Researcher: The target is phosphoribosylaminoimidazole-succinocarboxamide synthase from Listeria monocytogenes serotype 4a.

Target sequence: MTNELVYEGKAKRLFKTEEAGVLRVAYKDDATALNGVRKESFAGKGELNNQITSLIFSHLAEAGIESHFIRAISETEQLVKEVSIIPLEVVVRNVMAGSLAKRLGKEEGEPIPNAIVEFYFKEDALDDPFINDDHVLYLEIATTNEMDEIRQAARSINKVLQELFTQMNITLIDFKLEFGRDAAGNILLADEISPDTCRLWDKETNQKLDKDVFRRNIGNLTDVYTEVLNRLKQVQN

Starting minibinder: HLSPALRRFLSRFPEELQPAAIILVRRLMRRIRRRYRRAGESPSEAEIERQAIALAEEIADRVPDD

A model of the two together, with the target as the first chain:
């Protein structure tokens, strides 16, 4: 019936469906880096992202952590609950890497015993800056109670994901989450969890198994995404 | 013509990625220059470049996103 495009991002498109409050996500084959200055298409990437995210959201649901995910409906598509996205990127860091390591003057690879949760403001015109709780309140992005709820959810998700990736012989270095409000105002995990949104290192070799292979031009994106999918399927047998 | 600061930033990238990194820095400089103009300020091009490079380093090292 309706194929009205609601949103197009770098990795996926969202469409309305015939069912109110339900959207169709269609994953693209595009990979981007450097704020979109680099963009390439990789046959099969959208299929890998759809399958990996679907399996991870299903695993979280089995562990009692709800998300907007309803079900996969094709190789590249899934149905999700419609939410109003809270304009925060919620980053959880288990191992010192990337800009955090540089900002704190620490060595990449150092474990972080108590995971660090950071907020970034989702605003393209400002290049998604790091913000603190008082900035969130000033900008009216979320309330104190909502921020506490989001942090608690992020830490619960991190625990489940660390256990899952450990079974896959992968170290979960860090990852980004997004949350939205449903029609009743309940906060719900949204967006995706995939090698686009996580840093994943093979536990034995520290081989990068995420989009950093594209960002740094040091490996084949679909080969590493396929490896992640294969390990994920194996541990969920 | 590349400043010493820009050369140091680019050395972090394989040669084939350096043109993309330059494009990013120049886009950020335009955005930063526009923000200062709206605020009624006119910092030097070197100051704008330094801020653009710092921001580009953050973007390049940021936690993975799309």

All structures and binding effects discussed here are computed rather than measured.

What do Leu24Gly and Arg35Ile do together in the binder's second helix?

Modeller: Computed binding goes down sharply, and the starting design remains the template. There, Leu24 rests against the target's Leu34 and Val37, while Arg35 hydrogen-bonds to the target's Ala125 backbone, touches Leu126 and forms a salt bridge with Asp127. The mutant cannot be placed reliably, so its contacts are unknown, and either substitution could be responsible.

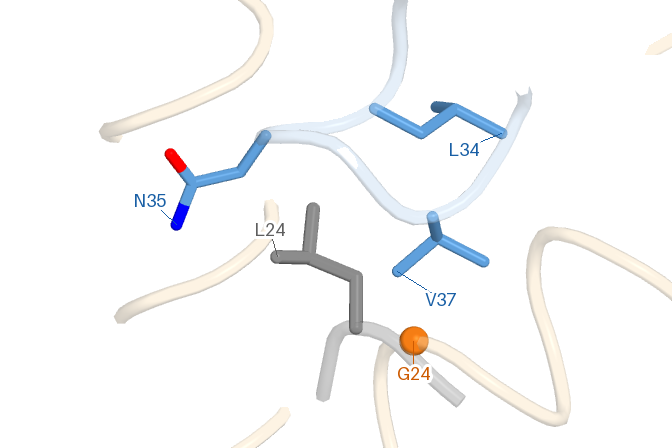
Leu24Gly is shown near target Leu34, Asn35 and Val37, with the old side chain gray, the new residue orange and target residues blue. Dashes in these pictures mark polar contacts in a single prediction; some don't hold up in repeat predictions, and the text doesn't count them.

Researcher: What about Leu17Ile, earlier in that helix?

Modeller: It ranks slightly better and becomes the template. Leucine lies against the target's Arg38, Arg216 and Asn217, and isoleucine keeps Arg38 and Asn217. Branching closer to the backbone may suit this spot, though no new contact explains the gain.

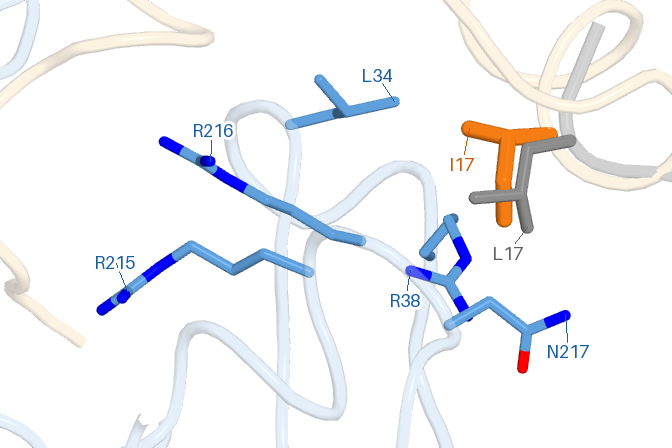
Leu17Ile is shown with target Arg38, Arg216 and Asn217.

Researcher: How does Val63Pro fare in the binder's C-terminal loop?

Modeller: It is expected to reduce affinity, so valine stays. Valine nestles among the target's Val91, Asp174, Phe175 and Lys176. Proline reaches target Arg93 but leaves Phe175 and Lys176, suggesting that its rigid ring fits these strands less well.

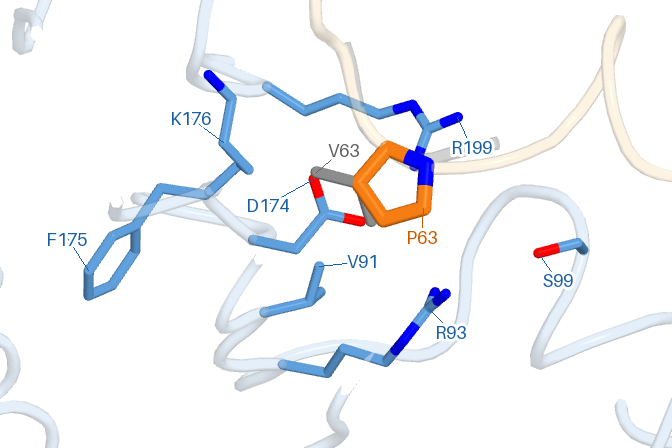
Val63Pro appears with target Val91, Arg93, Asp174, Phe175 and Lys176.

Researcher: And Arg27Leu, in the second helix?

Modeller: This mutant scores slightly below the template and is dropped. Arginine donates a hydrogen bond to the target's Asn35 backbone, whereas leucine only grazes target Val37. That faint nonpolar contact probably does not repay the lost bond.

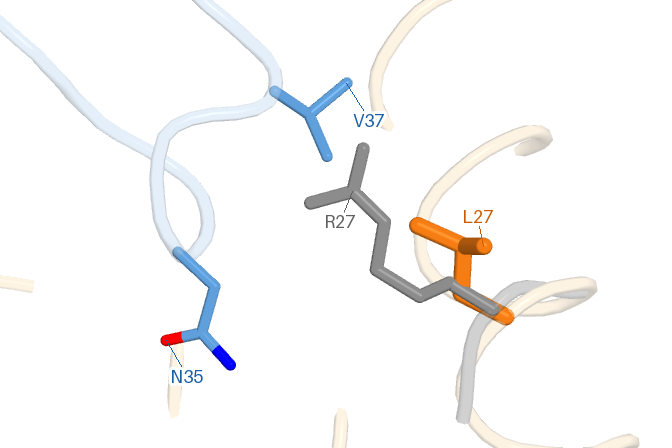
Arg27Leu is drawn beside target Asn35 and Val37.

Researcher: What happens with Leu24His?

Modeller: It ranks worse, so leucine remains. Histidine keeps contact with target Leu34, hydrogen-bonds to its backbone and exchanges Val37 for Asn35. Meanwhile, the binder's Ile59 loses its hold on target Leu34 and Asn35. This target loop seems to prefer aliphatic packing to an added polar bond.

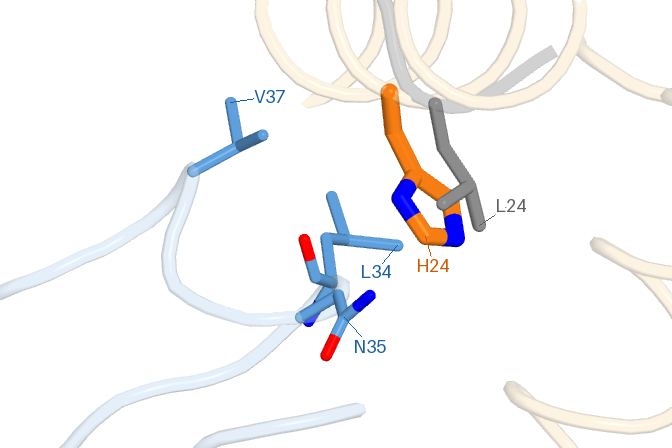
Leu24His is shown with target Leu34, Asn35 and Val37.

Researcher: What does Asp66Trp do at the binder's C-terminus?

Modeller: Computed binding goes down, and aspartate is retained. Its backbone hydrogen-bonds to target Lys10, although its charge sits near the target's acidic Asp191 and Glu192. Tryptophan instead bonds to target Glu89 and lies across Val91, Tyr120 and Lys176. Those contacts do not explain the decline, though relocating the tail may carry a cost.

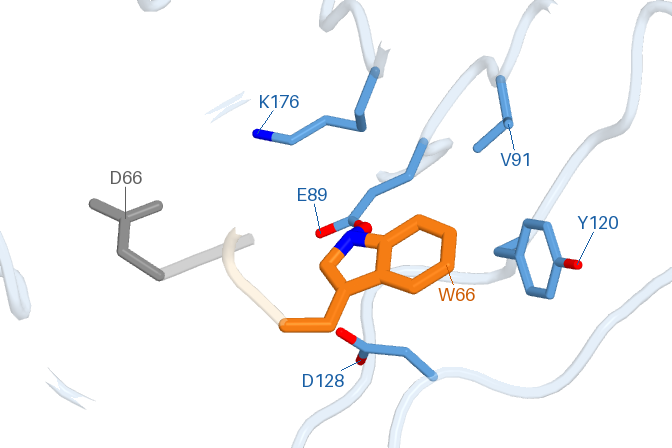
Asp66Trp is shown with target Glu89, Val91, Tyr120 and Lys176, the old binder overlaid on the new pose.

Researcher: How about Arg12Tyr, in the first helix?

Modeller: It scores about level with the template, which is kept. Arginine puts a positive charge near the target's Lys102, while tyrosine makes no lasting target contact. Removing that likely repulsion is apparently not enough to help.

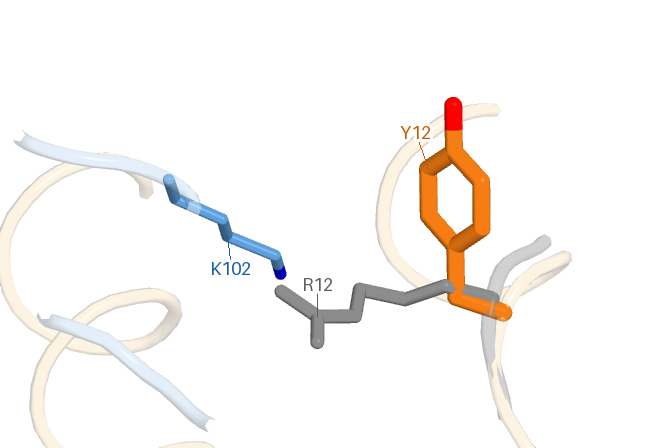
Arg12Tyr appears with target Lys102.

Researcher: What comes of pairing Ala20Met in the second helix with Asp65Gln in the tail?

Modeller: Computed binding hardly moves, and neither is adopted. Methionine adds target Val37 to alanine's contact with Arg38. Glutamine gives up aspartate's salt bridge to target Lys176, avoids its like-charge pairing with Glu89 and Glu178, and gains backbone hydrogen bonds to Asp196 and Arg215. The substitutions could each be neutral or could cancel out.

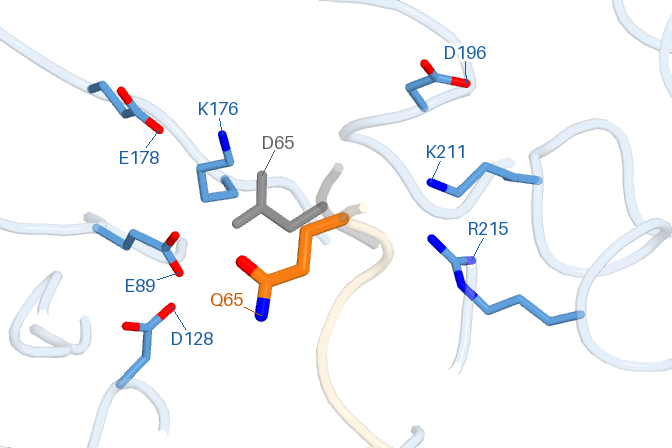
Asp65Gln is drawn with target Glu89, Lys176, Glu178, Asp196 and Arg215.

Researcher: And Arg62Ile, where the tail begins?

Modeller: The mutant ranks worse, so arginine stays. Arginine hydrogen-bonds to the backbone of the target's Asp127 and Asp128. Isoleucine keeps a backbone bond to target Arg199 and leans on Tyr120, but its side chain cannot donate hydrogen bonds, which plausibly accounts for the loss.

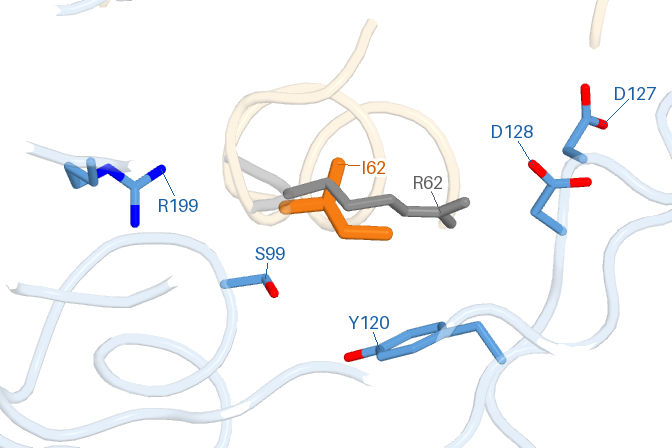
Arg62Ile is shown with target Tyr120, Asp127, Asp128 and Arg199.

Researcher: Back in the second helix, what does Ile17Gln do?

Modeller: It is expected to reduce affinity and is not kept. Glutamine still touches target Arg38 but loses Asn217, and the binder's Ala20 also parts from target Arg38. A nonpolar side chain may sit more comfortably along the hydrocarbon portion of that arginine.

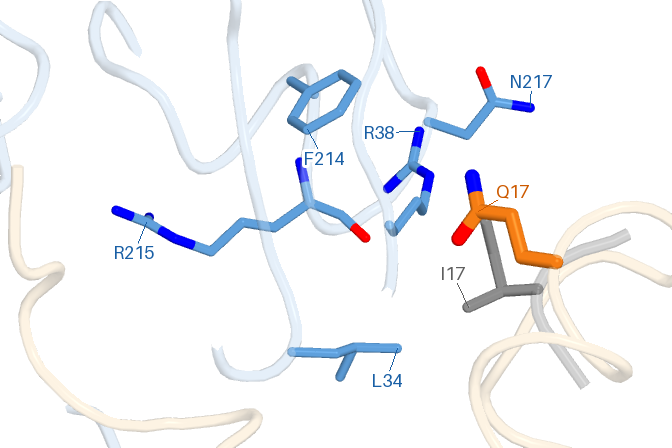
Ile17Gln appears with target Leu34, Arg38 and Asn217.

Researcher: What about Ala21Ile, a helical turn further along?

Modeller: The ranking is essentially unchanged, so alanine remains. Alanine only brushes the target's Leu34, and isoleucine makes fuller contact with it. Extra hydrophobic contact here brings no evident predicted benefit.

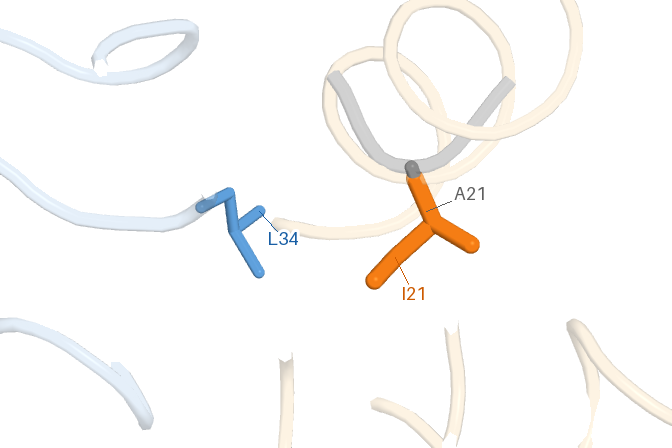
Ala21Ile is drawn beside target Leu34.

Researcher: How does Pro64Gly fare in the tail?

Modeller: Computed binding goes up, and this mutant becomes the template. Proline lies against the target's Thr197, Cys198, Arg199 and Arg215. Glycine trades that packing for a backbone hydrogen bond to Arg215, while the binder's Val63 gains contact with target Cys198 and Arg199. Removing the ring may free the tail to seat its valine better.

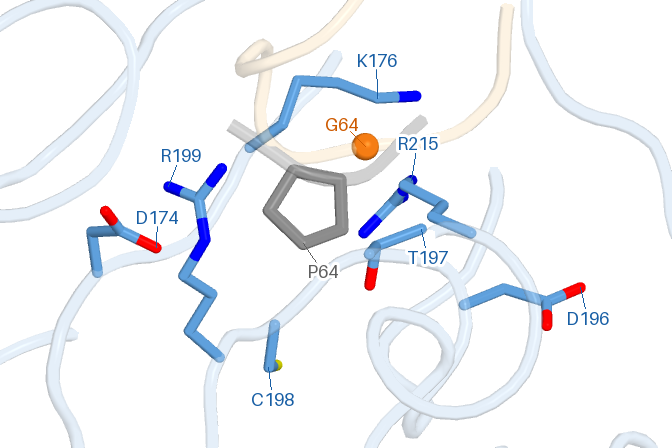
Pro64Gly is shown with target Thr197, Cys198, Arg199 and Arg215.

Researcher: What about Arg12Glu in the first helix together with Glu57Asp in the third?

Modeller: The pair scores slightly above the template, and both are carried forward. Arg12 has no stable target contact in that template, whereas Glu12 forms a salt bridge with target Lys102. The binder's Asp57 preserves glutamate's bridge to the same lysine and also presses against it. Flanking the lysine with acids makes chemical sense, but neither substitution can be credited alone.

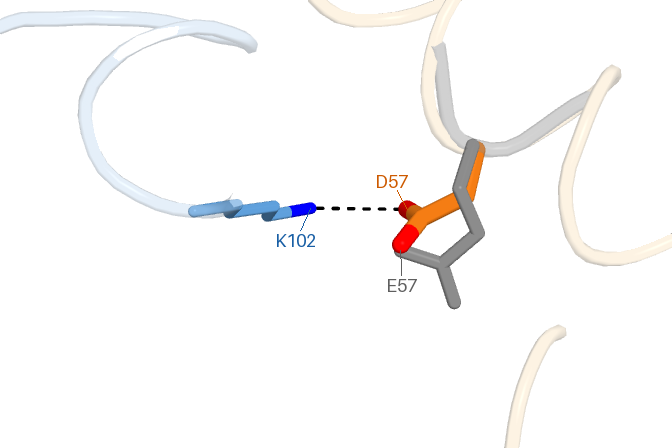
Glu57Asp appears with target Lys102.

Researcher: From there, what does Glu12Trp do?

Modeller: It ranks worse, so glutamate stays. The salt bridge to target Lys102 disappears, and tryptophan finds no steady partner. This suggests that the acid is useful in this template, while an aromatic ring, as with tyrosine earlier, has little to engage.

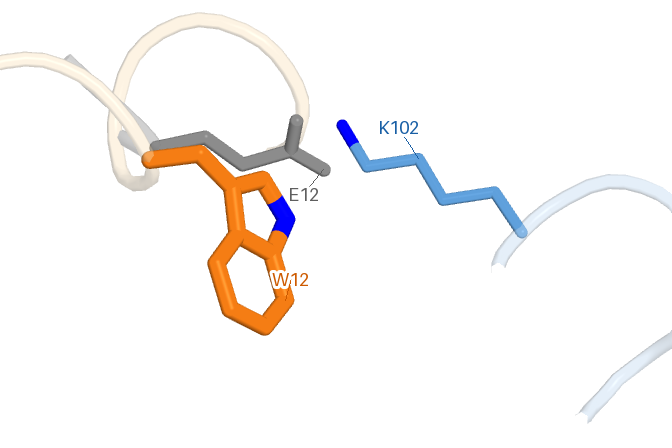
Glu12Trp is drawn with target Lys102.

Researcher: And Ile17Val?

Modeller: Predicted affinity is about the same, and isoleucine is retained. Valine holds on to target Arg38 but loses Arg216 and Asn217. Since it sheds the Asn217 contact without penalty, glutamine's poorer result more likely reflects polarity or shape than the loss of that contact.

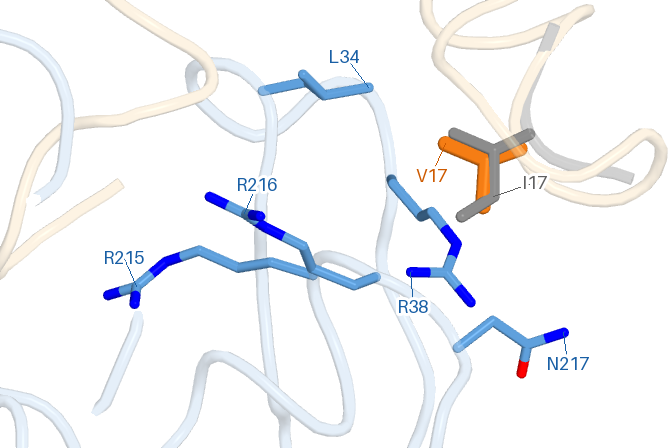
Ile17Val is shown with target Arg38, Arg216 and Asn217.

Researcher: What happens with Asp61Asn, at the end of the third helix?

Modeller: It is expected to enhance affinity slightly and joins the template. Both residues sit against the target's Gly98, Ser99 and Lys102, with backbone hydrogen bonds to Ser99 and Arg199. Asparagine gives up salt bridges to target Lys102 and Arg216 but hydrogen-bonds to the latter. The contacts do not readily explain the gain, though they suggest the negative charge is dispensable.

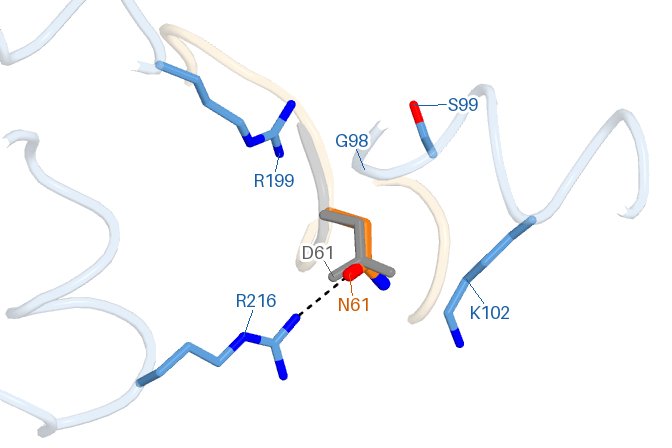
Asp61Asn appears with target Gly98, Ser99, Lys102, Arg199 and Arg216.

Researcher: How does Asn61His compare?

Modeller: It ranks about equal, so asparagine stays. Histidine loses the contact with target Lys102 and the backbone bond to Ser99, yet still rests on Gly98 and Ser99 and bonds to Arg199 and Arg216. Either polar side chain seems able to serve here.

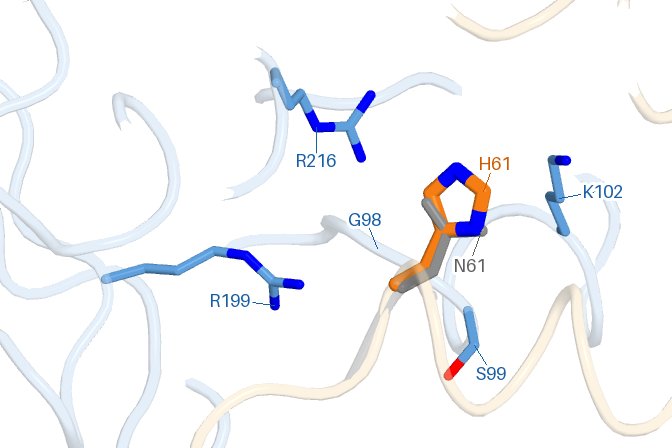
Asn61His is drawn with target Gly98, Ser99, Lys102, Arg199 and Arg216.

Researcher: What does Gly64Trp do in the tail?

Modeller: Computed binding holds roughly steady, and glycine is kept. In this template, glycine only skims the target. Tryptophan spreads over the target's Glu89, Val91, Tyr120 and Lys176 and hydrogen-bonds to Asp128, but the binder's Val63 loses target Val91 and Asp174, perhaps offsetting the gains. The earlier improvement may therefore owe more to removing proline than to glycine's small size.

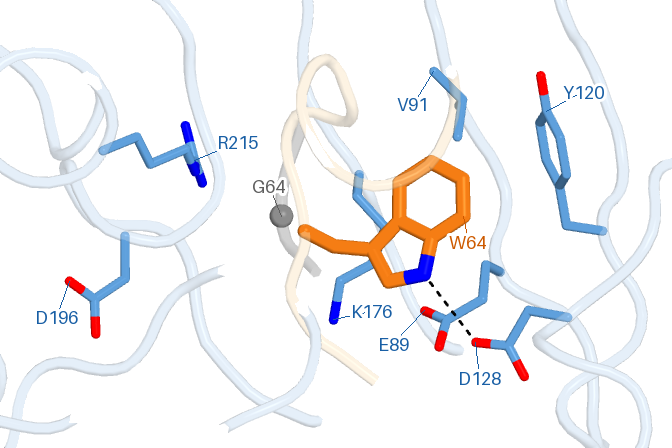
Gly64Trp is shown with target Glu89, Val91, Tyr120, Asp128 and Lys176.

Researcher: What about Val63Pro, now that glycine follows it?

Modeller: It again scores below the template, so valine stays. Proline keeps the target's Val91, Asp174 and Phe175 but loses Cys198 and Arg199. Farther away, the binder's Arg35 loses its contacts with target Ala125, Leu126 and Asp127. Proline fares worse beside either neighbor, which points to a poor fit at position 63 itself.

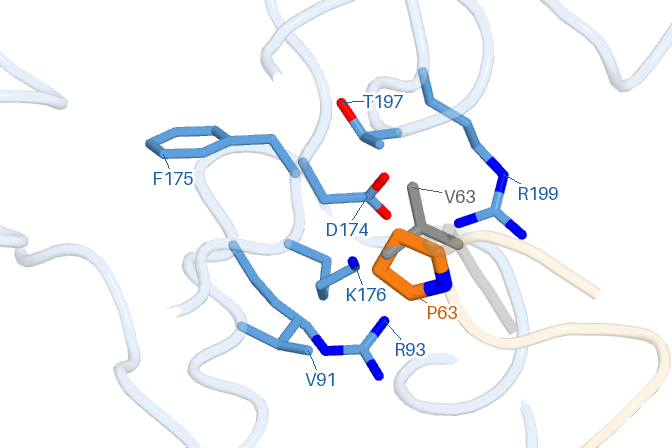
Val63Pro appears with target Val91, Asp174, Phe175 and Arg199.

Researcher: Which design ranks best overall?

Modeller: The one carrying Arg12Glu, Leu17Ile, Glu57Asp, Asp61Asn and Pro64Gly. It ranks far better than the start, and its interface is predicted with moderate confidence.

Its sequence is: HLSPALRRFLSEFPEEIQPAAIILVRRLMRRIRRRYRRAGESPSEAEIERQAIALADEIANRVGDD

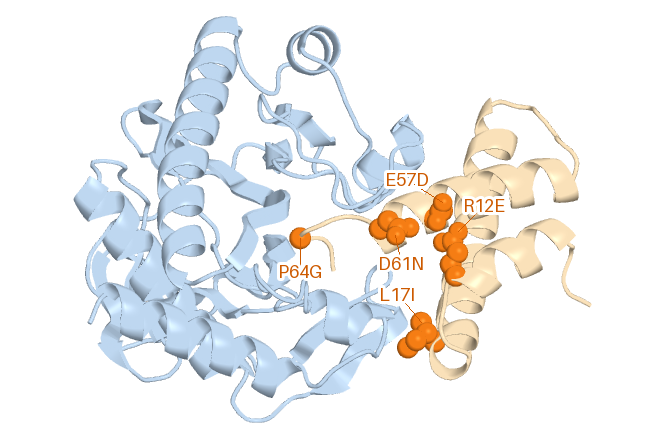
The whole final complex shows the target in pale blue and the binder in pale orange, with side chains that differ from the start as orange spheres.

Researcher: What does this target want from a binder?

Modeller: Along the binder's second helix, the predictions favor aliphatic side chains: isoleucine or valine at 17 against target Arg38, and leucine at 24 against target Leu34. They also favor arginine at 62 and, more mildly, at 27, where it can hydrogen-bond to the backbone of target loops. The binder's Arg31, Arg35, Leu55 and Ile59 gather around target Asp127, although no mutant isolates their contributions.

Near target Lys102, the predictions lean toward glutamate at binder position 12 paired with aspartate at 57, and toward asparagine or histidine at 61, bonding to target Arg216. In the tail, they favor valine at 63, seated among the target's Val91, Phe175 and Cys198, followed by glycine, with tryptophan doing about as well.

They argue against proline at binder positions 63 and 64, glutamine at 17, histidine at 24, tryptophan at 12 or 66, and combining glycine at 24 with isoleucine at 35. They also disfavor trading the backbone-binding arginines at 27 and 62 for aliphatic residues.